# An antibody Fv against a lactococcin 972 family bacteriocin

Our starting design is an antibody Fv that sits with both chains against a patch made mostly of loops on its target, a lactococcin 972 family bacteriocin from Olsenella profusa.

Here is the target: MTPVSAFAATPSTDQTTVQEHGTVVDLVVPGRHVQYPSEGGTWEYGFWNAMFRSYYTVGRCHGSTAIANGRTMRSIDTAAGRRSIAEIHGLNGPMTSAQYYYRVC

And here is the starting design: VH: QVQLVQSGAEVKKPGSSVKVSCKASGYTFTEVGDNWVRQAPGQGLEWMGWILDFVNLIYYNPKFKGRVTITADKSTSTAYMELSSLRSEDTAVYYCARDINGSDLVYWGQGTTVTVSS VL: DIVMTQSPDSLAVSLGERATINCRSSQSVLLSGSNNALEWYQQKPGQPPKLLIYKGSNRASGVPDRFSGSGSGTDFTLTISSLQAEDVAVYYCFHGYNAPFTFGGGTKVEIK

Structure prediction before any mutation:
């Protein structure tokens, strides 16, 4: 189990303040990790099947973000009950770090 | 070919419970949301709740809070909705509807008529 | 809860003429870009509802070209460009933006 620290990220939009919440893994442990955010729902993140992934499913408008290997993938705002998808293809090695976030709208 | 087949019509007395089943066949999708929708005679559609078994989430319409229980059994591809403390105004056709892989309510069961009368 | 308000409650249209149904949500159901968490359903007597339009404007599989959805945010329109006899039904808008999900009150479409 990786040591995972959750962060609140400042939203980038000016219409509604959207907090992005997340974790930073400086040394990525392969595998799917699951958390149950206080905003509700199921947040799945990590590295498996050659992708860095951040998936979020909750009963309200939501999204997710993955940051790895110098790339950022931010999902579209996603309808309730659909899995938001943020995926980065790449290699995971001992010097790789990744960041994973979820948000509600 | 996806099919949702619901259990048969029920006649119930006030104060009792009803449990309606919805069995799916003809698909192997992994991300399924089981929705329940009812329609009283001559009335519109009313969303009751939803189970997202693949992520262990359940949502209920607050108007039914405490009376509706939604469950699913992956091994039989069957979802269930139980409505307790039945009243005459619960007389309705109850539908199951599934969203698959982020699809909207694409698949609907045939409906189950529940009549609540003395 | 997002309230979905349809108008009119009923509509009588001559065969081959245009039918227009409006739906207003009490708050925006726009997700991003042109992606709205808004659907239209058709229900014929004695049948379950059938999905016609998803994401505000996309026709579901097998739905004839005469059906179109338009609008964004809070205001949506279902248009039947040339009404056919088999289009006699009740039409419902529906949002999947935030639970609880809600339907509009329905619009009954009849032949004039």
């Amino acid at each position: 189990m990786t040591p995972v620290s959750a962060f609140a990220a400042t939203p980038s939009t000016d219409q509604t303040t959207v907090q992005e919440h997340g974790t930073v893994v400086d040394l990525v442990v392969p595998g799917r990790h699951v958390q149950y955010p206080s905003e509700g729902g199921t947040w799945e993140y990590g590295f498996w099947n050659a992708m860095f992934r951040s998936y979020y499913t909750v009963g309200r408008c939501h999204g997710s973000t993955a940051i790895a290997n110098g790339r950022t993938m931010r999902s579209i705002d996603t309808a309730a009950g659909r899995r938001s998808i943020a995926e980065i293809h790449g290699l995971n090695g001992p010097m790789t770090s990744a960041q994973y976030y979820y948000r509600v709208c | 070919q996806v099919q949702l087949v619901q259990s048969g019509a029920e006649v119930k007395k006030p104060g009792s419970s009803v449990k309606v089943s919805c069995k799916a066949s003809g698909y192997t999708f992994t991300e399924v949301g089981d929705n329940w929708v009812r329609q009283a005679p001559g009335q519109g559609l009313e969303w009751m709740g939803w189970i997202l078994d693949f992520v262990n989430l359940i949502y209920y319409n607050p108007k039914f809070k405490g009376r509706v229980t939604i469950t699913a059994d992956k091994s039989t591809s069957t979802a269930y909705m139980e409505l307790s403390s039945l009243r005459s105004e619960d007389t309705a056709v109850y539908y199951c509807a599934r969203d698959i892989n982020g699809s909207d309510l694409v698949y609907w069961g045939q409906g189950t008529t529940v009549t609540v009368s003395s | 809860d997002i309230v979905m308000t349809q108008s009119p409650d009923s509509l009588a249209v001559s065969l081959g003429e245009r039918a227009t149904i409006n739906c207003r949500s009490s708050q925006s159901v726009l997700l991003s870009g042109s992606n709205n968490a808004l659907e239209w359903y058709q229900q014929k007597p004695g049948q379950p509802p059938k999905l016609l339009i998803y994401k505000g404007s996309n026709r579901a599989s097998g739905v004839p070209d005469r059906f179109s959805g338009s609008g964004s945010g809070t205001d949506f329109t279902l248009t039947i460009s040339s009404l056919q006899a088999e289009d006699v039904a009740v039409y419902y808008c529906f949002h999947g933006y935030n639970a609880p999900f809600t339907f509009g009150g329905g619009t009954k479409v009849e032949i004039k």

Structures and outcomes alike are computed, not measured, with each swap judged from a predicted interface. Numbering runs sequentially along each chain, and I label antibody residues heavy or light.

In CDR-L3, light G96, Y97 and A99 make backbone hydrogen bonds with target A80, C61 and G59 respectively, while light L31 covers target C61 and D77 to A79. Heavy W50 rests against target A80 and G81, and heavy V55 reaches the strand residues T42 and T57 of the target. Heavy E31 and D104 form salt bridges with target R83 and R82.

We compare each mutant with the best design so far, which I call the reference.

## 1. Heavy F54L + heavy G102D + light Y97F

Heavy F54 grazes target T57 and G81, heavy G102 grazes target R82, and light Y97 lies against target C61. Computed binding goes down, so we keep the starting design.

Light F97 preserves the tyrosine's contacts and heavy D102 remains marginal, but heavy L54 loses touch and the heavy E31 salt bridge disappears. Those losses may explain the decline.

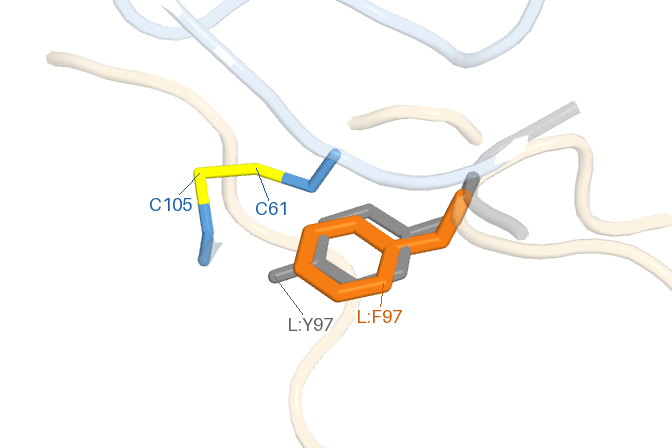
Light Y97F is shown near target C61 and C105, with the old side chain gray, the new one orange and the target's residues blue. Throughout, dashed lines are the polar contacts of just the one model drawn; a bond that most other predictions lack is treated as absent in the text.

## 2. Heavy Y59F + light L31R + light N98E

Heavy Y59 hydrogen-bonds to the backbone of target G59, light L31 covers the patch around target T78, and light N98 touches target R60 and bonds to the C61 backbone. Predicted affinity decreases sharply.

The model cannot place this mutant reliably. Forcing a charge into the leucine's snug site is one possible cause, but we cannot separate the swaps.

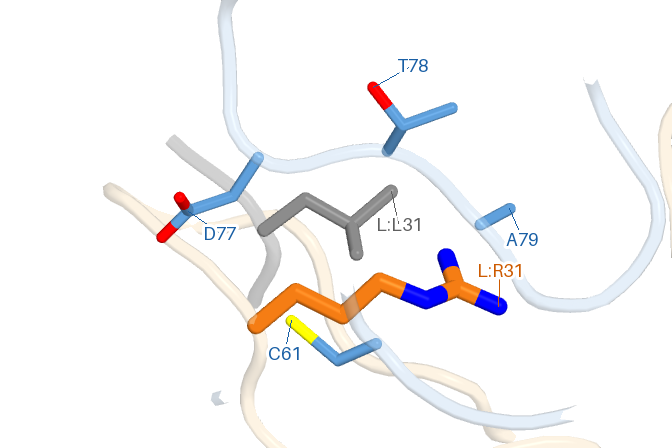
Light L31R appears with target C61, D77, T78 and A79.

## 3. Heavy G33I + light S32D + light F101L

Heavy G33, in CDR-H1, has no lasting contact. Light S32 skims target I76 and D77, and light F101 leans on target A80. The combination is predicted to strengthen binding, and it becomes our reference.

Heavy I33 now meets target G81, while light D32 and L101 make only faint contact. In CDR-H3, heavy D99 gains a salt bridge to target R82, and heavy I100 and S103 gain backbone hydrogen bonds to it. The like-charged light K55 is also no longer close to that arginine. A better fit around target R82 is a plausible explanation, though no single swap can take the credit.

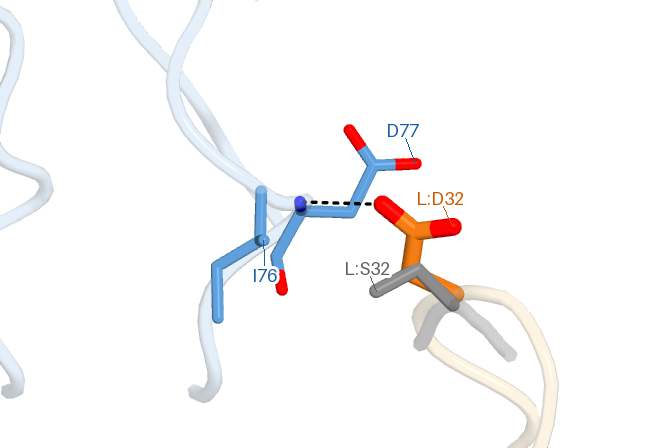
Here is light S32D beside target I76 and D77.

## 4. Light L31F + light D32Y + light Y97K

Light L31 lies across target D77 to A79, light D32 brushes target I76 and D77, and light Y97 holds target C61. These swaps are expected to reduce affinity greatly.

No trustworthy pose emerges. The larger rings may crowd CDR-L1, and lysine may be a poor substitute for an aromatic surface.

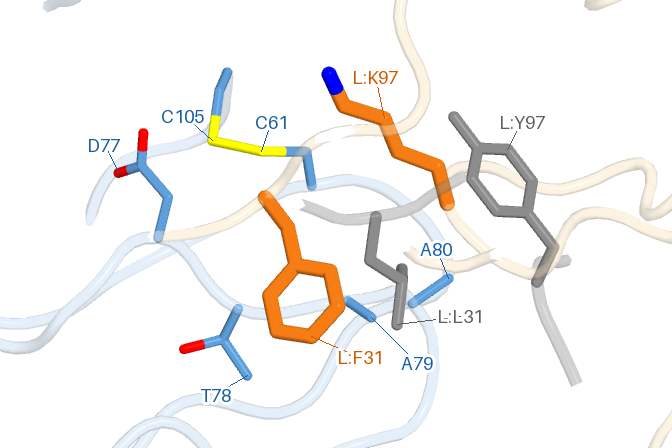
Light L31F + light Y97K is drawn with target C61, D77 to A80 and C105.

## 5. Heavy I33F + heavy L57I + light Y97V

The original residues touch target G81, G41 and C61 respectively. Computed binding goes down steeply.

The placement is too uncertain to read contacts from. Perhaps phenylalanine is too bulky beside target G81, or the short, branched valine covers target C61 poorly.

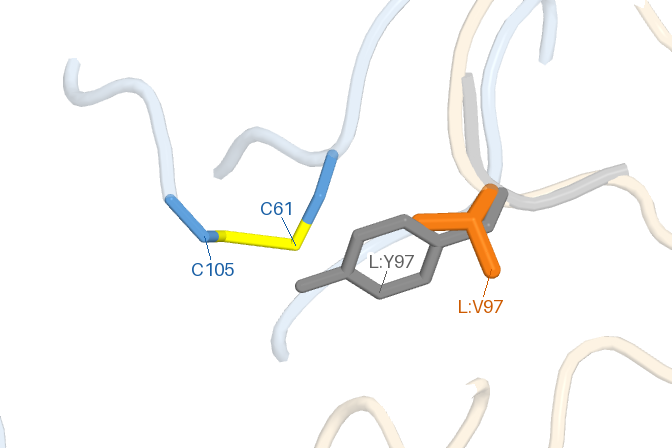
We see light Y97V with target C61 and C105.

## 6. Heavy L57V + heavy S103Q

Heavy L57, in CDR-H2, rests on target G41, and heavy S103 has a backbone hydrogen bond to target R82. The pair is predicted to impair binding.

Valine still reaches target G41, but glutamine only grazes the arginine, and heavy F54 comes away from target R83. The lost hydrogen bond may contribute.

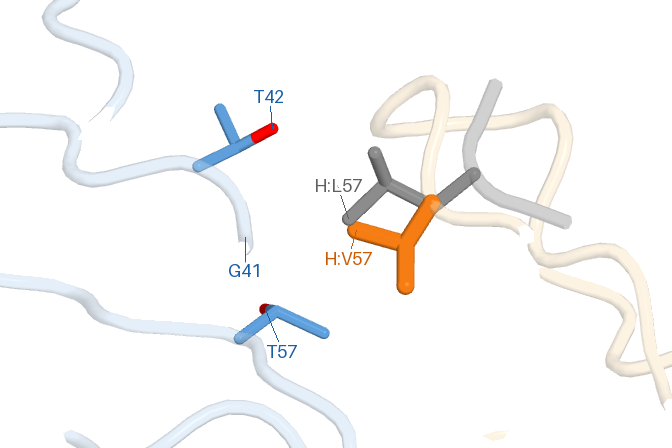
Heavy L57V is shown with target G41, T42 and T57.

## 7. Heavy N101Q

Heavy N101, in CDR-H3, hydrogen-bonds to the backbone of target R83. Predicted affinity increases, and we carry this swap forward.

Glutamine keeps that bond, adds one to the backbone of target G81 and lies against target R82. Its extra methylene probably gives the amide useful reach, enough to outweigh contacts lost by heavy F54 and L57.

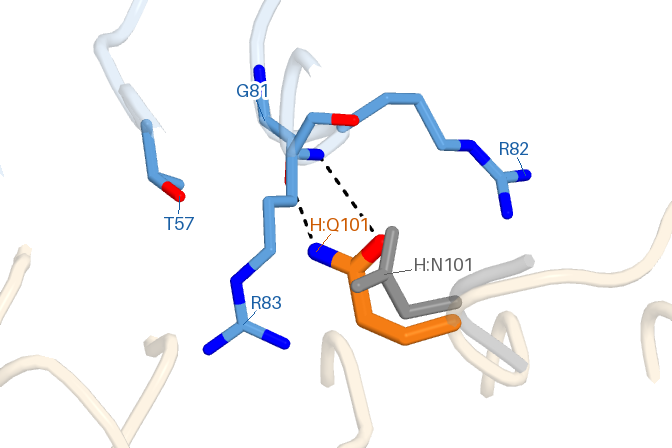
Heavy N101Q appears among target T57, G81, R82 and R83.

## 8. Heavy E31D + heavy L52V + heavy S103D

Heavy E31 pairs with target R83, heavy L52 touches target G81, and heavy S103 bonds to target R82. Computed binding is about the same, so the reference stays.

Both aspartates preserve the old interactions, while valine makes only glancing contact. Heavy F54 and Q101 gain packing, but heavy V55 and Q101 lose hydrogen bonds to target T42 and G81. Gains and losses may cancel.

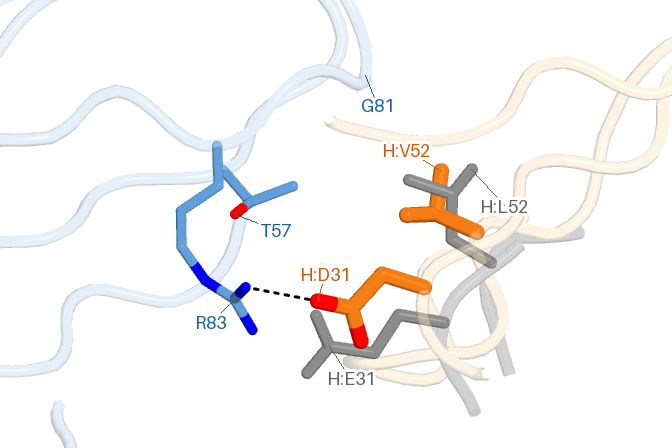
Heavy L52V + heavy E31D is drawn with target T57, G81 and R83.

## 9. Light A99N

Light A99 bonds backbone to backbone with target G59. The swap is predicted to weaken binding.

Asparagine keeps the bond and even adds packing, so local contacts do not explain the result. The cost may lie elsewhere: heavy L57 trades target V58 for G41, and light D32 approaches the like-charged target D77.

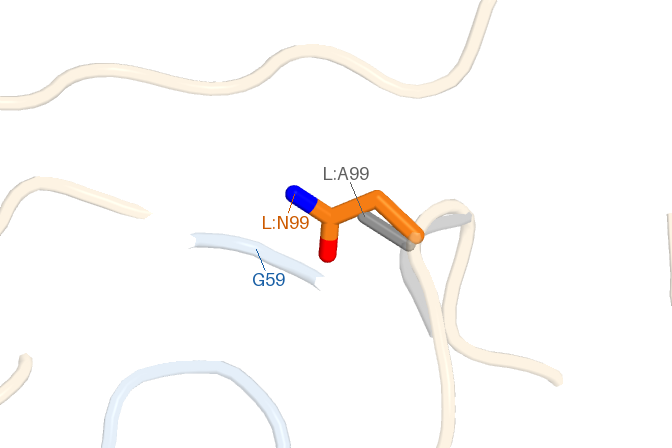
Here is light A99N next to target G59.

## 10. Heavy E31W

Heavy E31 supplies the negative partner for target R83. With tryptophan there, computed binding goes down.

The ring lies against the arginine but cannot form a salt bridge, and hydrogen bonds from heavy V55, I100 and Q101 also disappear. Since aspartate is tolerated in mutant 8, this position seems to favor charge over bulk.

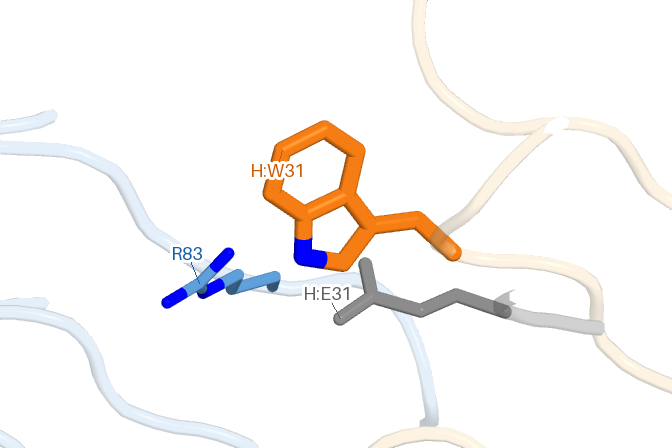
Heavy E31W is shown beside target R83.

## 11. Light N98W

Light N98 rests against target R60 and hydrogen-bonds to the backbone of target C61. This swap is expected to reduce affinity.

Tryptophan keeps the packing but loses the bond, which suggests that the small amide matters. Light D32 also gains contact with target D77, at the price of bringing like charges together.

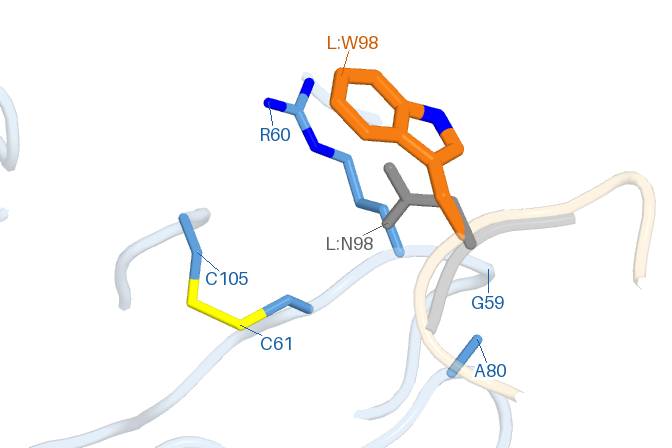
We see light N98W with target G59, R60, C61, A80 and C105.

## 12. Heavy W50S + heavy Q101W + light D32I

Heavy W50 spans target G59, A80 and G81, heavy Q101 bonds to the backbone of target G81 and R83, and light D32 touches target I76. Predicted affinity decreases by a wide margin.

There is no dependable structure to inspect. Removing a broad ring from one site while replacing a hydrogen-bonding amide with a ring at another could spoil both.

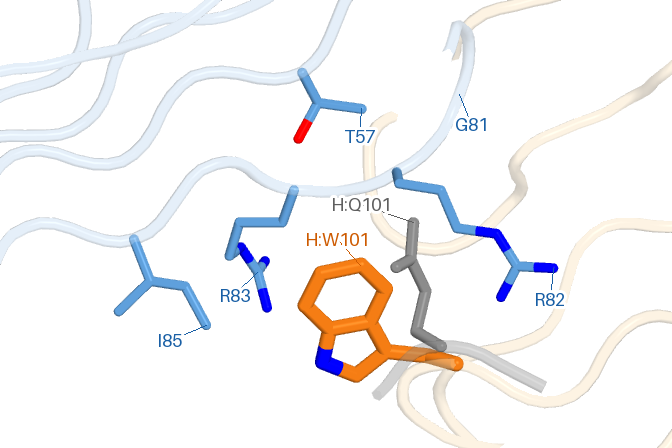
Heavy Q101W, laid onto the earlier design's pose, appears with target T57, G81, R82, R83 and I85.

## 13. Heavy D99A

Heavy D99 forms a salt bridge with target R82. Predicted affinity is essentially unchanged, and we keep the reference.

Alanine hardly reaches the arginine, so the bridge appears dispensable. Its attraction may only just repay the cost of taking water away from a carboxylate.

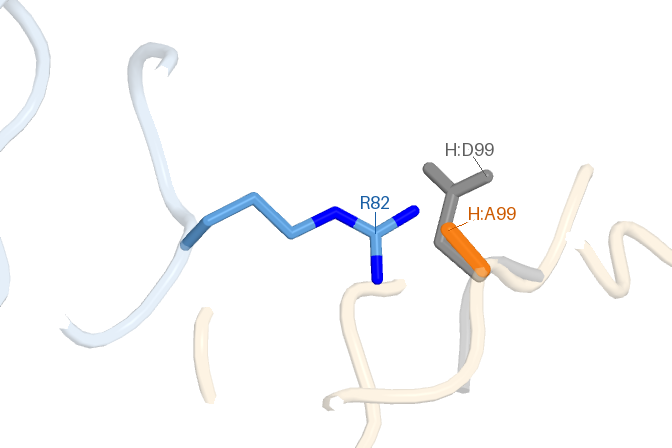
Heavy D99A is drawn with target R82.

## 14. Heavy I33L

Heavy I33 sits against target G81. Computed binding holds about level, so isoleucine stays.

Leucine makes the same contact, and heavy F54 and L57 regain some packing. Either aliphatic shape apparently fits here.

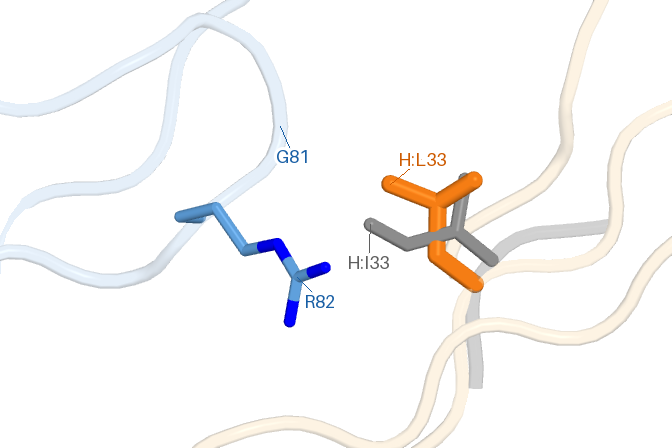
Here is heavy I33L with target G81 and R82.

## 15. Heavy F54L + light L31F + light Y97L

Heavy F54 skims target R83, light L31 covers target D77 to A79, and light Y97 lies against target C61. Together the swaps are predicted to impair binding severely.

The model finds no reliable arrangement. Every mutant that replaces light L31 or removes the ring at light 97 fares this way. That hints at a demanding patch, although neither position is changed alone.

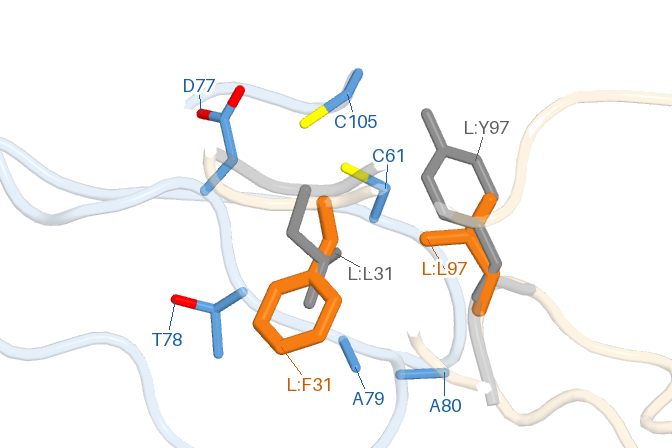
Light L31F + light Y97L is shown with target C61, D77 to A80 and C105.

## 16. Heavy Y59D + heavy D99N

In the current reference, heavy Y59 has no persistent contact, while heavy D99 pairs with target R82. Computed binding goes up, and this mutant becomes the reference.

Heavy D59 just brushes target G59, heavy N99 only grazes target R82, and heavy I33 leaves target G81. These contacts do not explain the gain. Mutant 13 suggests that the salt bridge is cheap to lose, but it cannot tell us which swap helps.

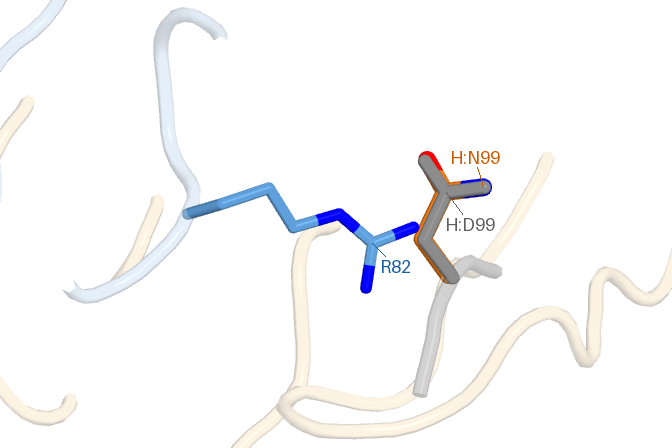
Heavy D99N appears beside target R82.

## What this target wants from a binder

Mutant 16 is the best design overall, carrying heavy G33I + Y59D + D99N + N101Q and light S32D + F101L. Its modelled interface is confident, and its predicted binding is far stronger than that of the starting design.

Here is its sequence: VH: QVQLVQSGAEVKKPGSSVKVSCKASGYTFTEVIDNWVRQAPGQGLEWMGWILDFVNLIDYNPKFKGRVTITADKSTSTAYMELSSLRSEDTAVYYCARNIQGSDLVYWGQGTTVTVSS VL: DIVMTQSPDSLAVSLGERATINCRSSQSVLLDGSNNALEWYQQKPGQPPKLLIYKGSNRASGVPDRFSGSGSGTDFTLTISSLQAEDVAVYYCFHGYNAPLTFGGGTKVEIK

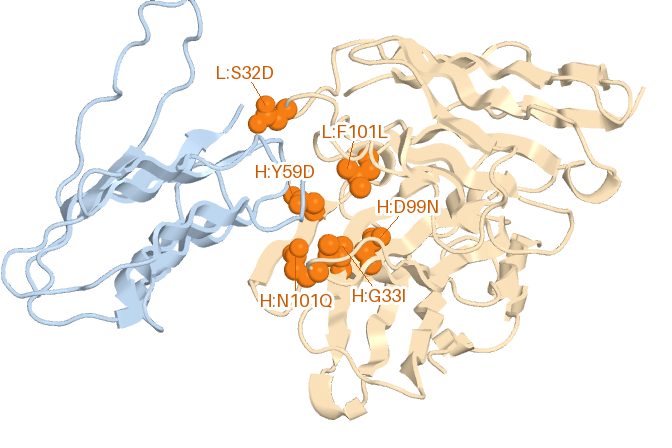
The whole final complex shows the target in pale blue and the binder in pale orange, with side chains that differ from the start as orange spheres.

The predictions favor hydrogen bonds and close packing around the target loop from A80 to R83. Glutamine at heavy 101 is the clearest lesson, because it helps on its own. Heavy I100 and S103 hold target R82 through backbone bonds, with no need for an acid at heavy 99, whereas target R83 appears to prefer an acid at heavy 31. Nonpolar support comes from heavy W50, L52, V55 and L57, with isoleucine or leucine at heavy 33.

On the light chain, the predictions favor leucine at 31 against target D77 to A79. Along target G59 to C61, they favor tyrosine at light 97, asparagine at light 98 and a small alanine at light 99, with the CDR-L3 backbone bonds intact.

They argue against tryptophan at heavy 31 or light 98, where it displaces a polar interaction, and against asparagine at light 99. More tentatively, since the evidence comes from combined swaps, they disfavor bulk or charge at light 31 and the loss of the rings at light 97 and heavy 50.